Designing a nanobody against a Xanthobacter sulfurtransferase

The surface this nanobody covers is a patchwork of helices and loops on a sulfurtransferase from Xanthobacter autotrophicus. Its centre is a helical stretch running into a loop, with phenylalanines, small alanines and an aspartate. Another phenylalanine and an arginine lie on neighbouring loops. All structures and outcomes here come from computer predictions rather than experiments.

Target sequence, possibly one domain of the protein: GILDARFFSFYVGLEKRPNIAKAGHIPGATLFPFDANFAANGTYRPKEELARAYTAVGLGPQQTVAAYCNTAHVSAISWFVLHELLGYRDVMLYDGSMLAWSKHGLPV

Starting nanobody, 117 residues: QVQLVESGGGLVQAGDSLRLSCAASGRIEKNMTMGWFRQAPGKERERVASIFLARGITDYADSVKGRFTISRDNAKRTLYLQMNTLKPEDTAVYYCAAKRGFEGFYWGQGTQVTVSS

Modelled complex:
């Protein structure tokens, strides 16, 4: 699976960075904004709650998941949650961002 | 629920500095991201700078990096945008915004910044 950790507006194509060739998201990507991992007091949500939330958007711990965002620092939060808190077996950061995806001519 | 009121805009000359303020009221929580957007006449609204409140993670549009600084005063619930070395291209209505997770944005009414050459 592919995880889009960006804001909703980037995911649906209402925003893009100026150097991105196309607006939108990687086809097949599931939206889970990075800040949705946090409770109101700024700590991570309980792992049981996070597990249910990620399942609700169609991801599961047996899947290979590549996480991406506009910056690698934000994607690392999502990687930590999936791999370290939720025990997803195979999680990677796609540091290519939308810029790299667009430059390769792949669909959006 | 969340209300945002911007201030500090005005008419300045190229090279000048301005500091915008955004007073936030209502339920401001640490898992929110706050930021500044701008819209010039005939252009799409664009993100200028943002800060994720829980971790202080900032992000800036390339066009303002090194010139603009986003910051906040936790005690006063106020978001700031320090704008240095202003250019005519920075002329726009500047909006304060806040969001949480999958939610849409809460927006302020905007403040006009005009930079003359």
């Amino acid at each position: 699976g592919i995880l889009d950790a960006r804001f909703f507006s980037f995911y649906v194509g209402l925003e893009k960075r100026p150097n991105i060739a196309k607006a939108g998201h990687i086809p097949g990507a599931t939206l889970f904004p990075f800040d949705a991992n946090f409770a109101a007091n700024g700590t991570y949500r309980p792992k049981e709650e996070l597990a249910r939330a990620y399942t609700a958007v169609g991801l599961g711990p047996q899947q290979t998941v590549a996480a991406y965002c506009n910056t690698a620092h934000v994607s690392a939060i999502s990687w930590f949650v999936l791999h370290e808190l939720l025990g997803y077996r195979d999680v990677m950061l796609y540091d290519g961002s939308m810029l790299a995806w667009s430059k390769h001519g792949l669909p959006v | 629920q969340v209300q945002l009121v911007e201030s500090g805009g005005g008419l300045v000359q190229a090279g000048d500095s301005l500091r915008l303020s955004c007073a936030a009221s209502g339920r401001i929580e640490k898992n929110m991201t706050m930021g500044w957007f701008r819209q010039a006449p005939g252009k799409e609204r664009e993100r200028v700078a943002s800060i994720f409140l829980a971790r202080g993670i900032t992000d800036y549009a390339d066009s303002v990096k090194g010139r603009f600084t986003i910051s906040r005063d936790n005690a006063k619930r106020t978001l700031y945008l320090q704008m240095n070395t202003l250019k005519p291209e920075d002329t726009a209505v500047y909006y304060c915004a806040a969001k949480r997770g999958f939610e849409g944005f809460y927006w302020g009414q905007g403040t006009q910044v005009t930079v003359s050459s």

Numbering runs sequentially along each chain, not by an antibody scheme. The binder's CDR1 loop starts out along target residues Phe38 to Asn41, CDR2 reaches Phe34, Phe38 and Arg17, and CDR3 lies around Asp35. Each step mutates the binder and is compared with the working design, the best version so far.

Step 1. For the Asn31→Trp + Phe52→Tyr variant, we'd expect much weaker binding than the starting design's. In CDR1, Asn31 hydrogen-bonds to the backbone of target Phe38 and nestles against Ala39 and Ala40. In CDR2, Phe52 rests on target Phe34, Asp35 and Phe38. The variant cannot be placed reliably, so its contacts are unknown. A bulky indole may crowd the loop, or the new hydroxyl may lack a partner.

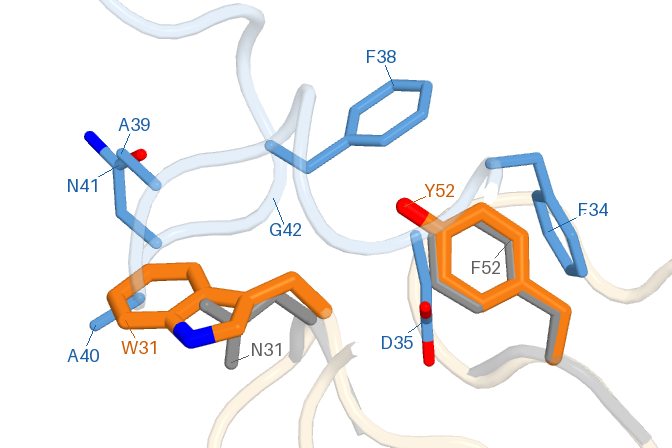
Asn31→Trp + Phe52→Tyr overlaid on the starting pose near target Phe34, Asp35 and Phe38, with old side chains gray, new ones orange and target residues blue. Throughout, dashed lines are the polar contacts of just the one model drawn; the text follows the consensus of the predictions, so the two can differ.

Step 2. Introducing Lys30→Met + Asn31→Tyr sharply lowers predicted affinity. Lys30, in CDR1, leans on target Asn41 and makes a backbone-to-backbone hydrogen bond with Ala40. No dependable pose emerges for the variant. Methionine could in principle keep that bond, so suspicion falls on another large ring at position 31, though the lost charge may also matter.

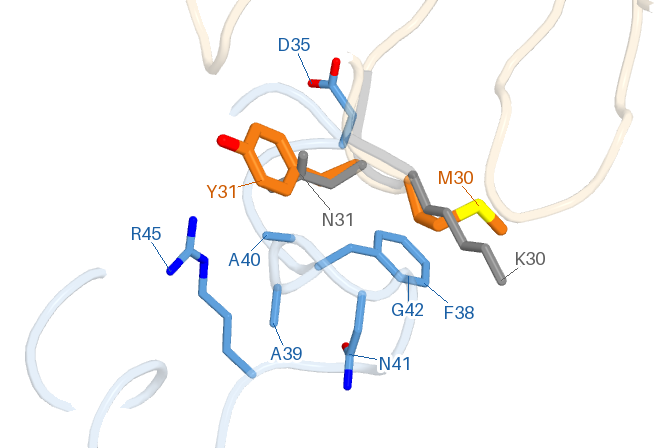
Lys30→Met + Asn31→Tyr overlaid on the starting pose beside target Phe38 to Asn41.

Step 3. With Lys30→Arg + Phe102→Trp, predicted affinity goes up, and this becomes the working design. Arg30 keeps the lysine's contacts. In CDR3, Phe102 lay along target Leu31, Phe32, Pro33 and Ala36, whereas Trp102 sits on Asp35 and Ala36. Binder Phe52 now reaches target Ile77, Ala54 meets Phe38, and Gly101 gains a backbone hydrogen bond with Phe8, while Lys99 loses its salt bridge to Asp35. A snugger overall fit may outweigh that loss, but neither mutation can take sole credit.

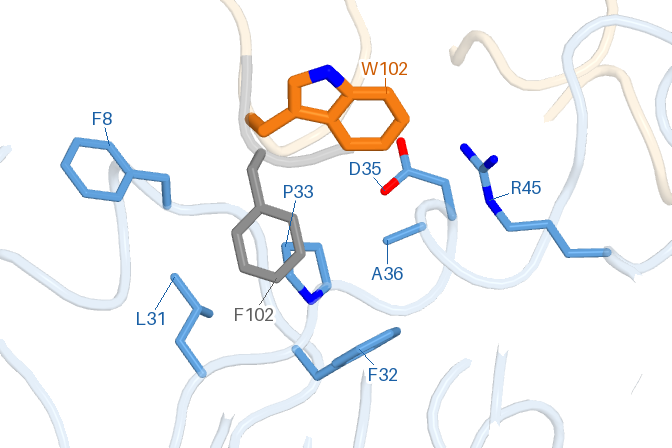
Phe102→Trp with target Leu31, Phe32, Pro33, Asp35 and Ala36.

Step 4. The binder bearing Asn31→Tyr + Gly101→Ile is predicted to fall far short of the working design. Asn31 held the target's Phe38 backbone, and Gly101 in CDR3 used its own backbone to bond with Phe8 and Asp35. The variant's placement is uncertain. Branched isoleucine could strain the loop, but Tyr31 has already appeared in one failed pair and may be explanation enough.

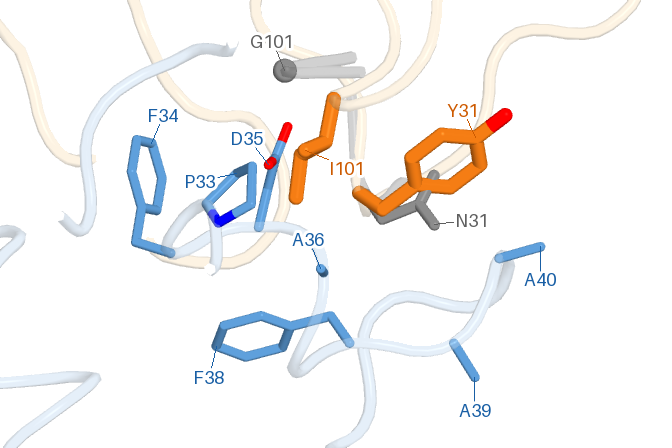
Asn31→Tyr + Gly101→Ile overlaid on the working design's pose near target Asp35, Phe38 and Ala39.

Step 5. Phe52→Gln + Ala54→Leu is expected to weaken binding greatly. Phe52 fills a mostly nonpolar patch formed by target Phe34, Asp35, Phe38 and Ile77, while its CDR2 neighbour Ala54 fits against Phe38 and Gly42. With no trustworthy pose, we can only infer that a polar amide replaces the ring poorly, or that leucine needs more room than alanine leaves.

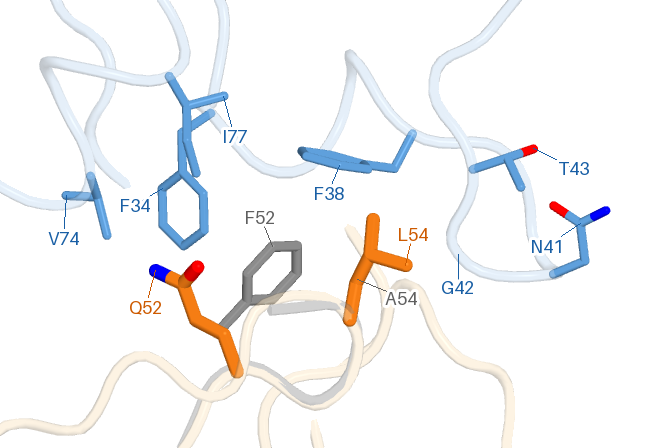
Phe52→Gln + Ala54→Leu overlaid on the working design's pose near target Phe34, Phe38, Gly42 and Ile77.

Step 6. Gly101→Trp + Phe105→Trp yields a binder modelled to grip the target more firmly, and both mutations carry forward. Trp101 gives up glycine's backbone hydrogen bonds and covers target Asp35 and Ala36, contacts that Trp102 now loses. Also in CDR3, Phe105 only grazed target Glu15, but Trp105 lies against Phe7. The backbone of framework Tyr60 gains a hydrogen bond to target Arg17. The broad indoles plausibly bury more surface, though their contributions cannot be separated.

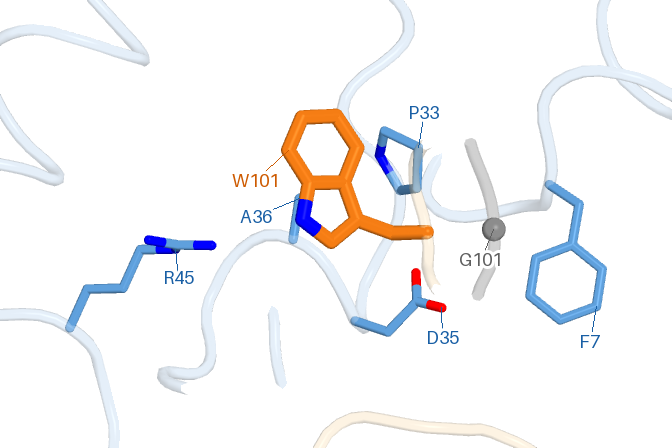
Gly101→Trp with target Phe7, Pro33, Asp35 and Ala36.

Step 7. For Arg55→Phe + Trp101→Gly, we'd expect binding well below the working design's. Arg55, in CDR2, lies across target Phe38 and hydrogen-bonds to Tyr44, a bond phenylalanine cannot make. Glycine strips away the ring covering Asp35 and Ala36. The variant finds no convincing pose. Since earlier designs managed with Gly101, its return may not be the whole story.

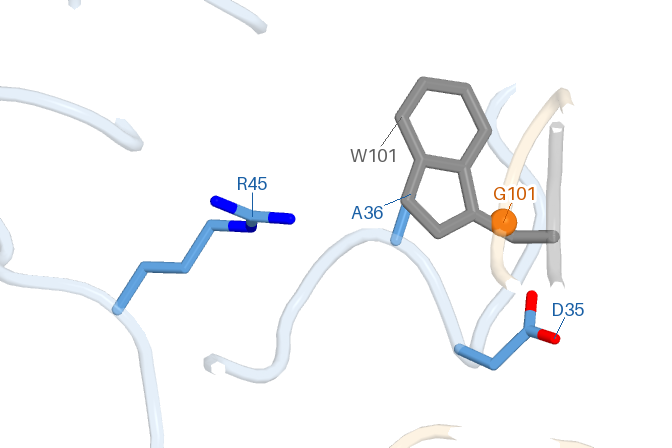
Trp101→Gly beside target Asp35, Ala36 and Arg45.

Step 8. Introducing Glu29→Met + Thr33→Gln cuts predicted affinity steeply. These CDR1 residues make modest contacts, Glu29 with target Ala40 and Thr33 with Phe7, and the variant's position is unresolved. Threonine's short, branched shape may fit beside the ring or support the loop in a way that flexible glutamine cannot.

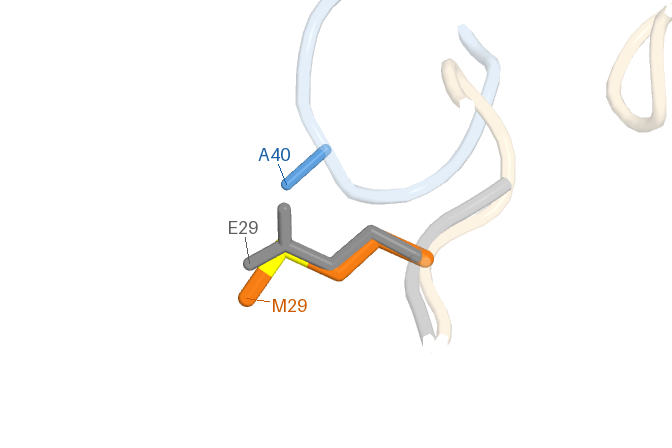
Glu29→Met overlaid on the working design's pose next to target Ala40.

Step 9. Arg30→His + Phe52→Trp sends predicted affinity far down. Arg30 lay along target Ala40 and Asn41, and Phe52 between Phe34, Phe38 and Ile77, but the variant has no reliable placement. Pairs containing tyrosine, glutamine and tryptophan at position 52 have now all fared badly, suggesting a site that fits phenylalanine closely. Histidine also lacks the long, charged chain that lysine and arginine share.

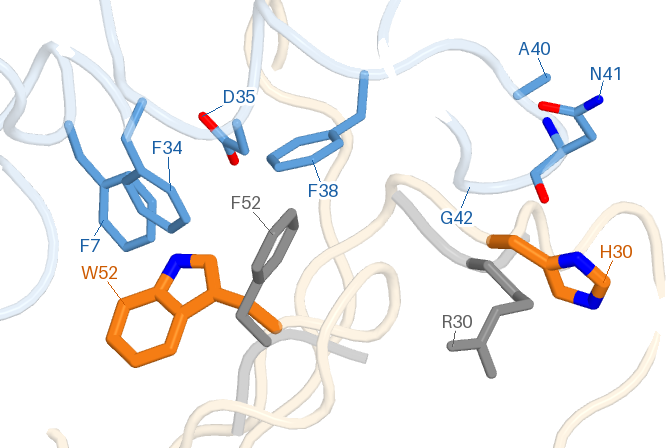
Phe52→Trp + Arg30→His near target Phe34, Phe38, Ala40 and Asn41.

Step 10. The binder bearing Ile57→Val + Arg100→Leu underperforms the working design by a wide predicted margin. Ile57, in CDR2, rests on target Ile77, while the shorter valine merely brushes Val74. In CDR3, position 100 skims Asp35 with either side chain. Lost hydrophobic contact is one plausible cost, and lost attraction between arginine and the nearby aspartate is another.

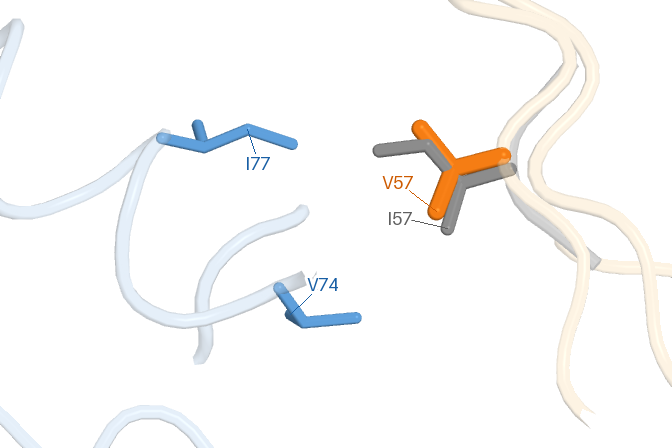
Ile57→Val with target Val74 and Ile77.

Step 11. Asn31→Thr + Thr33→Ser is expected to weaken binding severely. The binder's contacts with target Phe38, Ala39, Ala40 and Phe7 are at stake, and the variant cannot be positioned with confidence. Threonine is small, so bulk alone cannot explain every result at position 31. Asparagine's amide may have just the reach for the Phe38 backbone, although Ser33 could also be responsible.

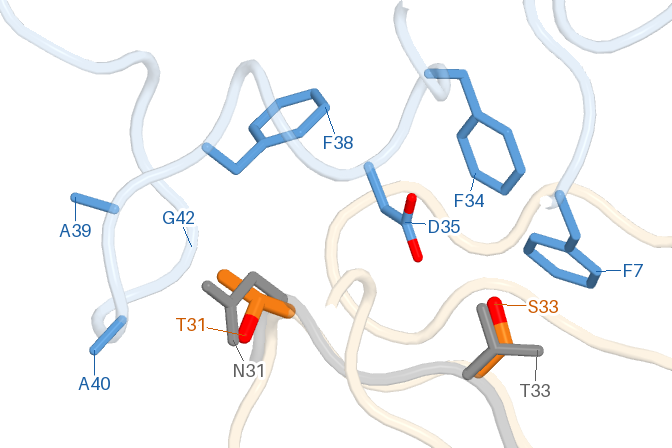
Asn31→Thr + Thr33→Ser near target Phe7, Phe38, Ala39 and Ala40.

Step 12. Thr33→Ser + Trp105→Phe gives a binder predicted to hold the target far less firmly. Ser33 still touches target Phe7, but Phe105 leaves that ring and makes only glancing contact with Ser9 and Glu15. Binder Phe52 also loses Ile77, and Ala54 loses Phe38. This fits a useful role for Trp105 against Phe7, without clearing the serine.

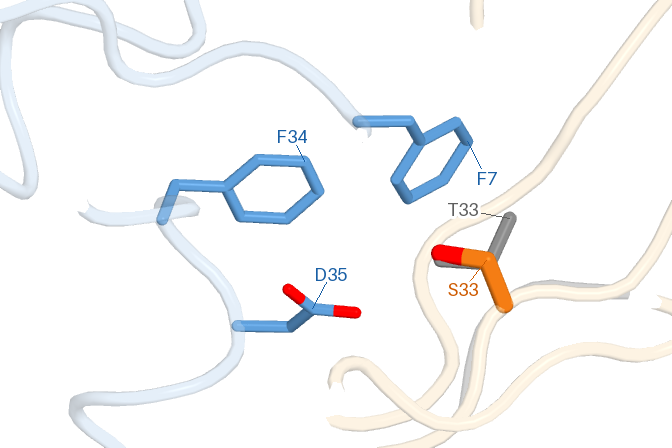
Thr33→Ser with target Phe7, Phe34 and Asp35.

Step 13. For the Glu29→His + Ala54→Gly variant, we'd expect much poorer binding. His29 keeps the contact with target Ala40. Gly54 loses Phe38 and hardly reaches Gly42, although binder Arg55 gains a hydrogen bond to the Gly42 backbone. Alanine's methyl group may fill a small gap and steady CDR2, but the change of charge at position 29 could count too.

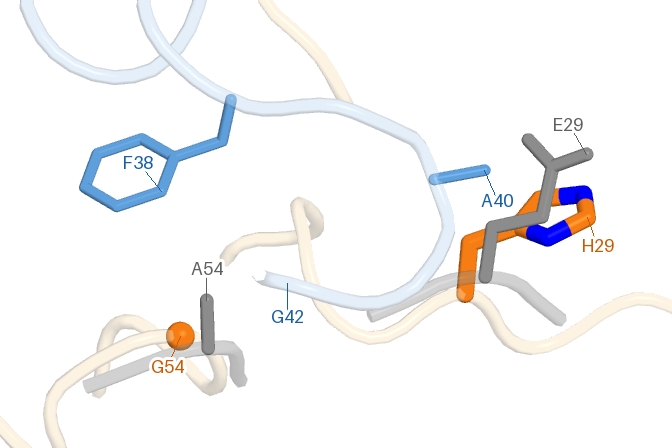
Ala54→Gly + Glu29→His with target Phe38, Ala40 and Gly42.

Step 14. Introducing Ala54→Val + Lys99→Arg causes a large drop in computed affinity. Val54 still meets target Phe38 and Gly42, and Arg99 in CDR3 still lies on Phe7. Binder Asn31 gains a hydrogen bond to the Ala39 backbone, while Arg55 comes off Phe38. Valine may nudge its neighbour aside, but these small shifts do not explain so large a fall.

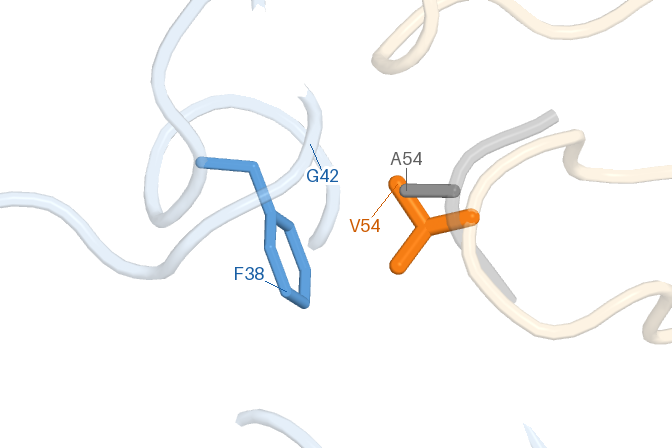
Ala54→Val with target Phe38 and Gly42.

Step 15. With Asn31→Phe + Trp101→Lys, predicted affinity is heavily down. Phenylalanine has no side-chain donor for the target's Phe38 backbone, and lysine replaces the flat ring over Asp35 and Ala36 with a thin, charged chain. A salt bridge to Asp35 is conceivable, but there is no credible pose to show one.

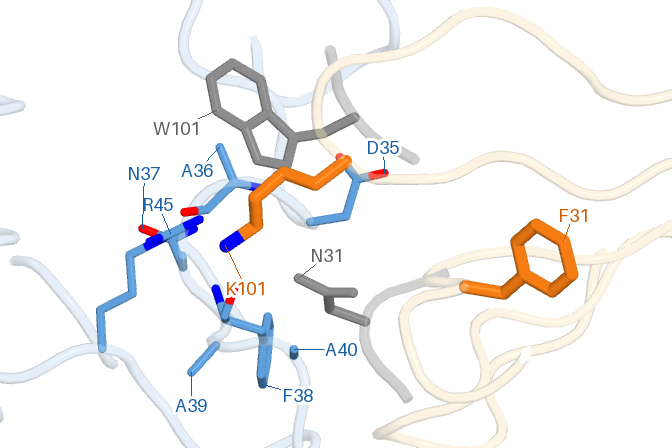
Asn31→Phe + Trp101→Lys overlaid on the working design's pose near target Asp35, Ala36 and Phe38.

Step 16. The binder bearing Asp59→Leu + Arg100→Ser is predicted to underperform the working design, though less drastically. Asp59, in CDR2, forms a salt bridge with target Arg17, whereas leucine only brushes Arg17 and His73. Ser100 stays at the fringe of Asp35, and binder Phe52 slips off Ile77. The broken charge pair is a likely cost, possibly alongside the loss of Arg100.

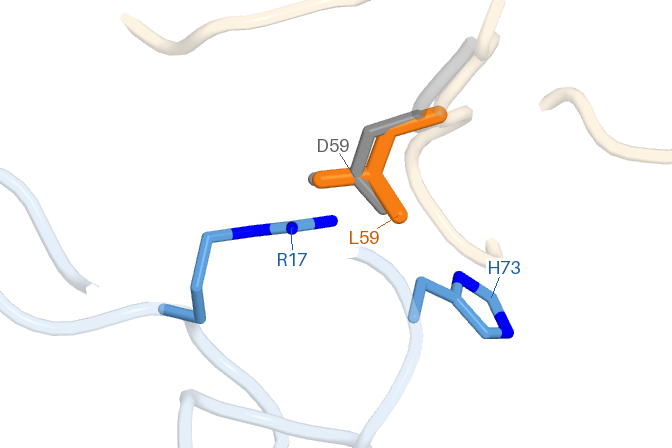
Asp59→Leu with target Arg17 and His73.

Step 17. Ala54→Met + Asp59→Gly is expected to weaken binding substantially. Methionine brings a long chain to alanine's spot by target Phe38 and Gly42, and glycine removes the carboxylate that pairs with Arg17. The resulting complex is too uncertain to read. With both smaller and larger replacements appearing in failed pairs, position 54 looks like a close fit for alanine.

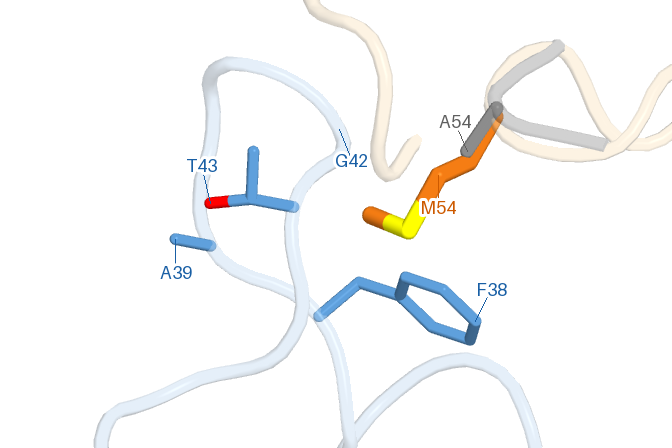
Ala54→Met overlaid on the working design's pose near target Phe38 and Gly42.

The best design overall comes from step 6 and carries Lys30→Arg + Gly101→Trp + Phe102→Trp + Phe105→Trp. It is predicted to bind far better than the starting nanobody, with moderate confidence in the modelled interface.

Final sequence: QVQLVESGGGLVQAGDSLRLSCAASGRIERNMTMGWFRQAPGKERERVASIFLARGITDYADSVKGRFTISRDNAKRTLYLQMNTLKPEDTAVYYCAAKRWWEGWYWGQGTQVTVSS

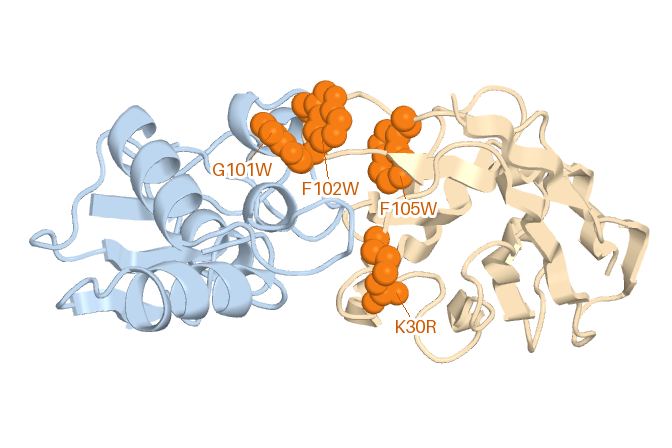
The final complex, with the target pale blue, the binder pale orange and side chains that differ from the start as orange spheres.

So what does this target want? Mutations always came in pairs, so preferences at single positions remain inferences. In CDR3, the predictions favor broad aromatic side chains: Trp101 over target Asp35 and Ala36, and Trp105 against Phe7, which binder Thr33 and Lys99 also touch. Trp102 comes along, but no longer makes a clear contact of its own.

In CDR1, they favor a long, basic residue at position 30 beside target Asn41, and Asn31 bonding to the Phe38 backbone. In CDR2, they favor Phe52 in the nonpolar patch of Phe34, Phe38 and Ile77, a small Ala54 against Gly42, Arg55 reaching Tyr44, Ile57 on Ile77, and an acidic residue at position 59 to pair with Arg17.

The changes to avoid, on these predictions, are replacing Asn31, Thr33 or Phe52, resizing Ala54, shrinking the tryptophans at 101 and 105, and removing the charges at 59 and 100. The modelled interface favors added bulk in CDR3, with the close fit of CDR1 and CDR2 left largely intact.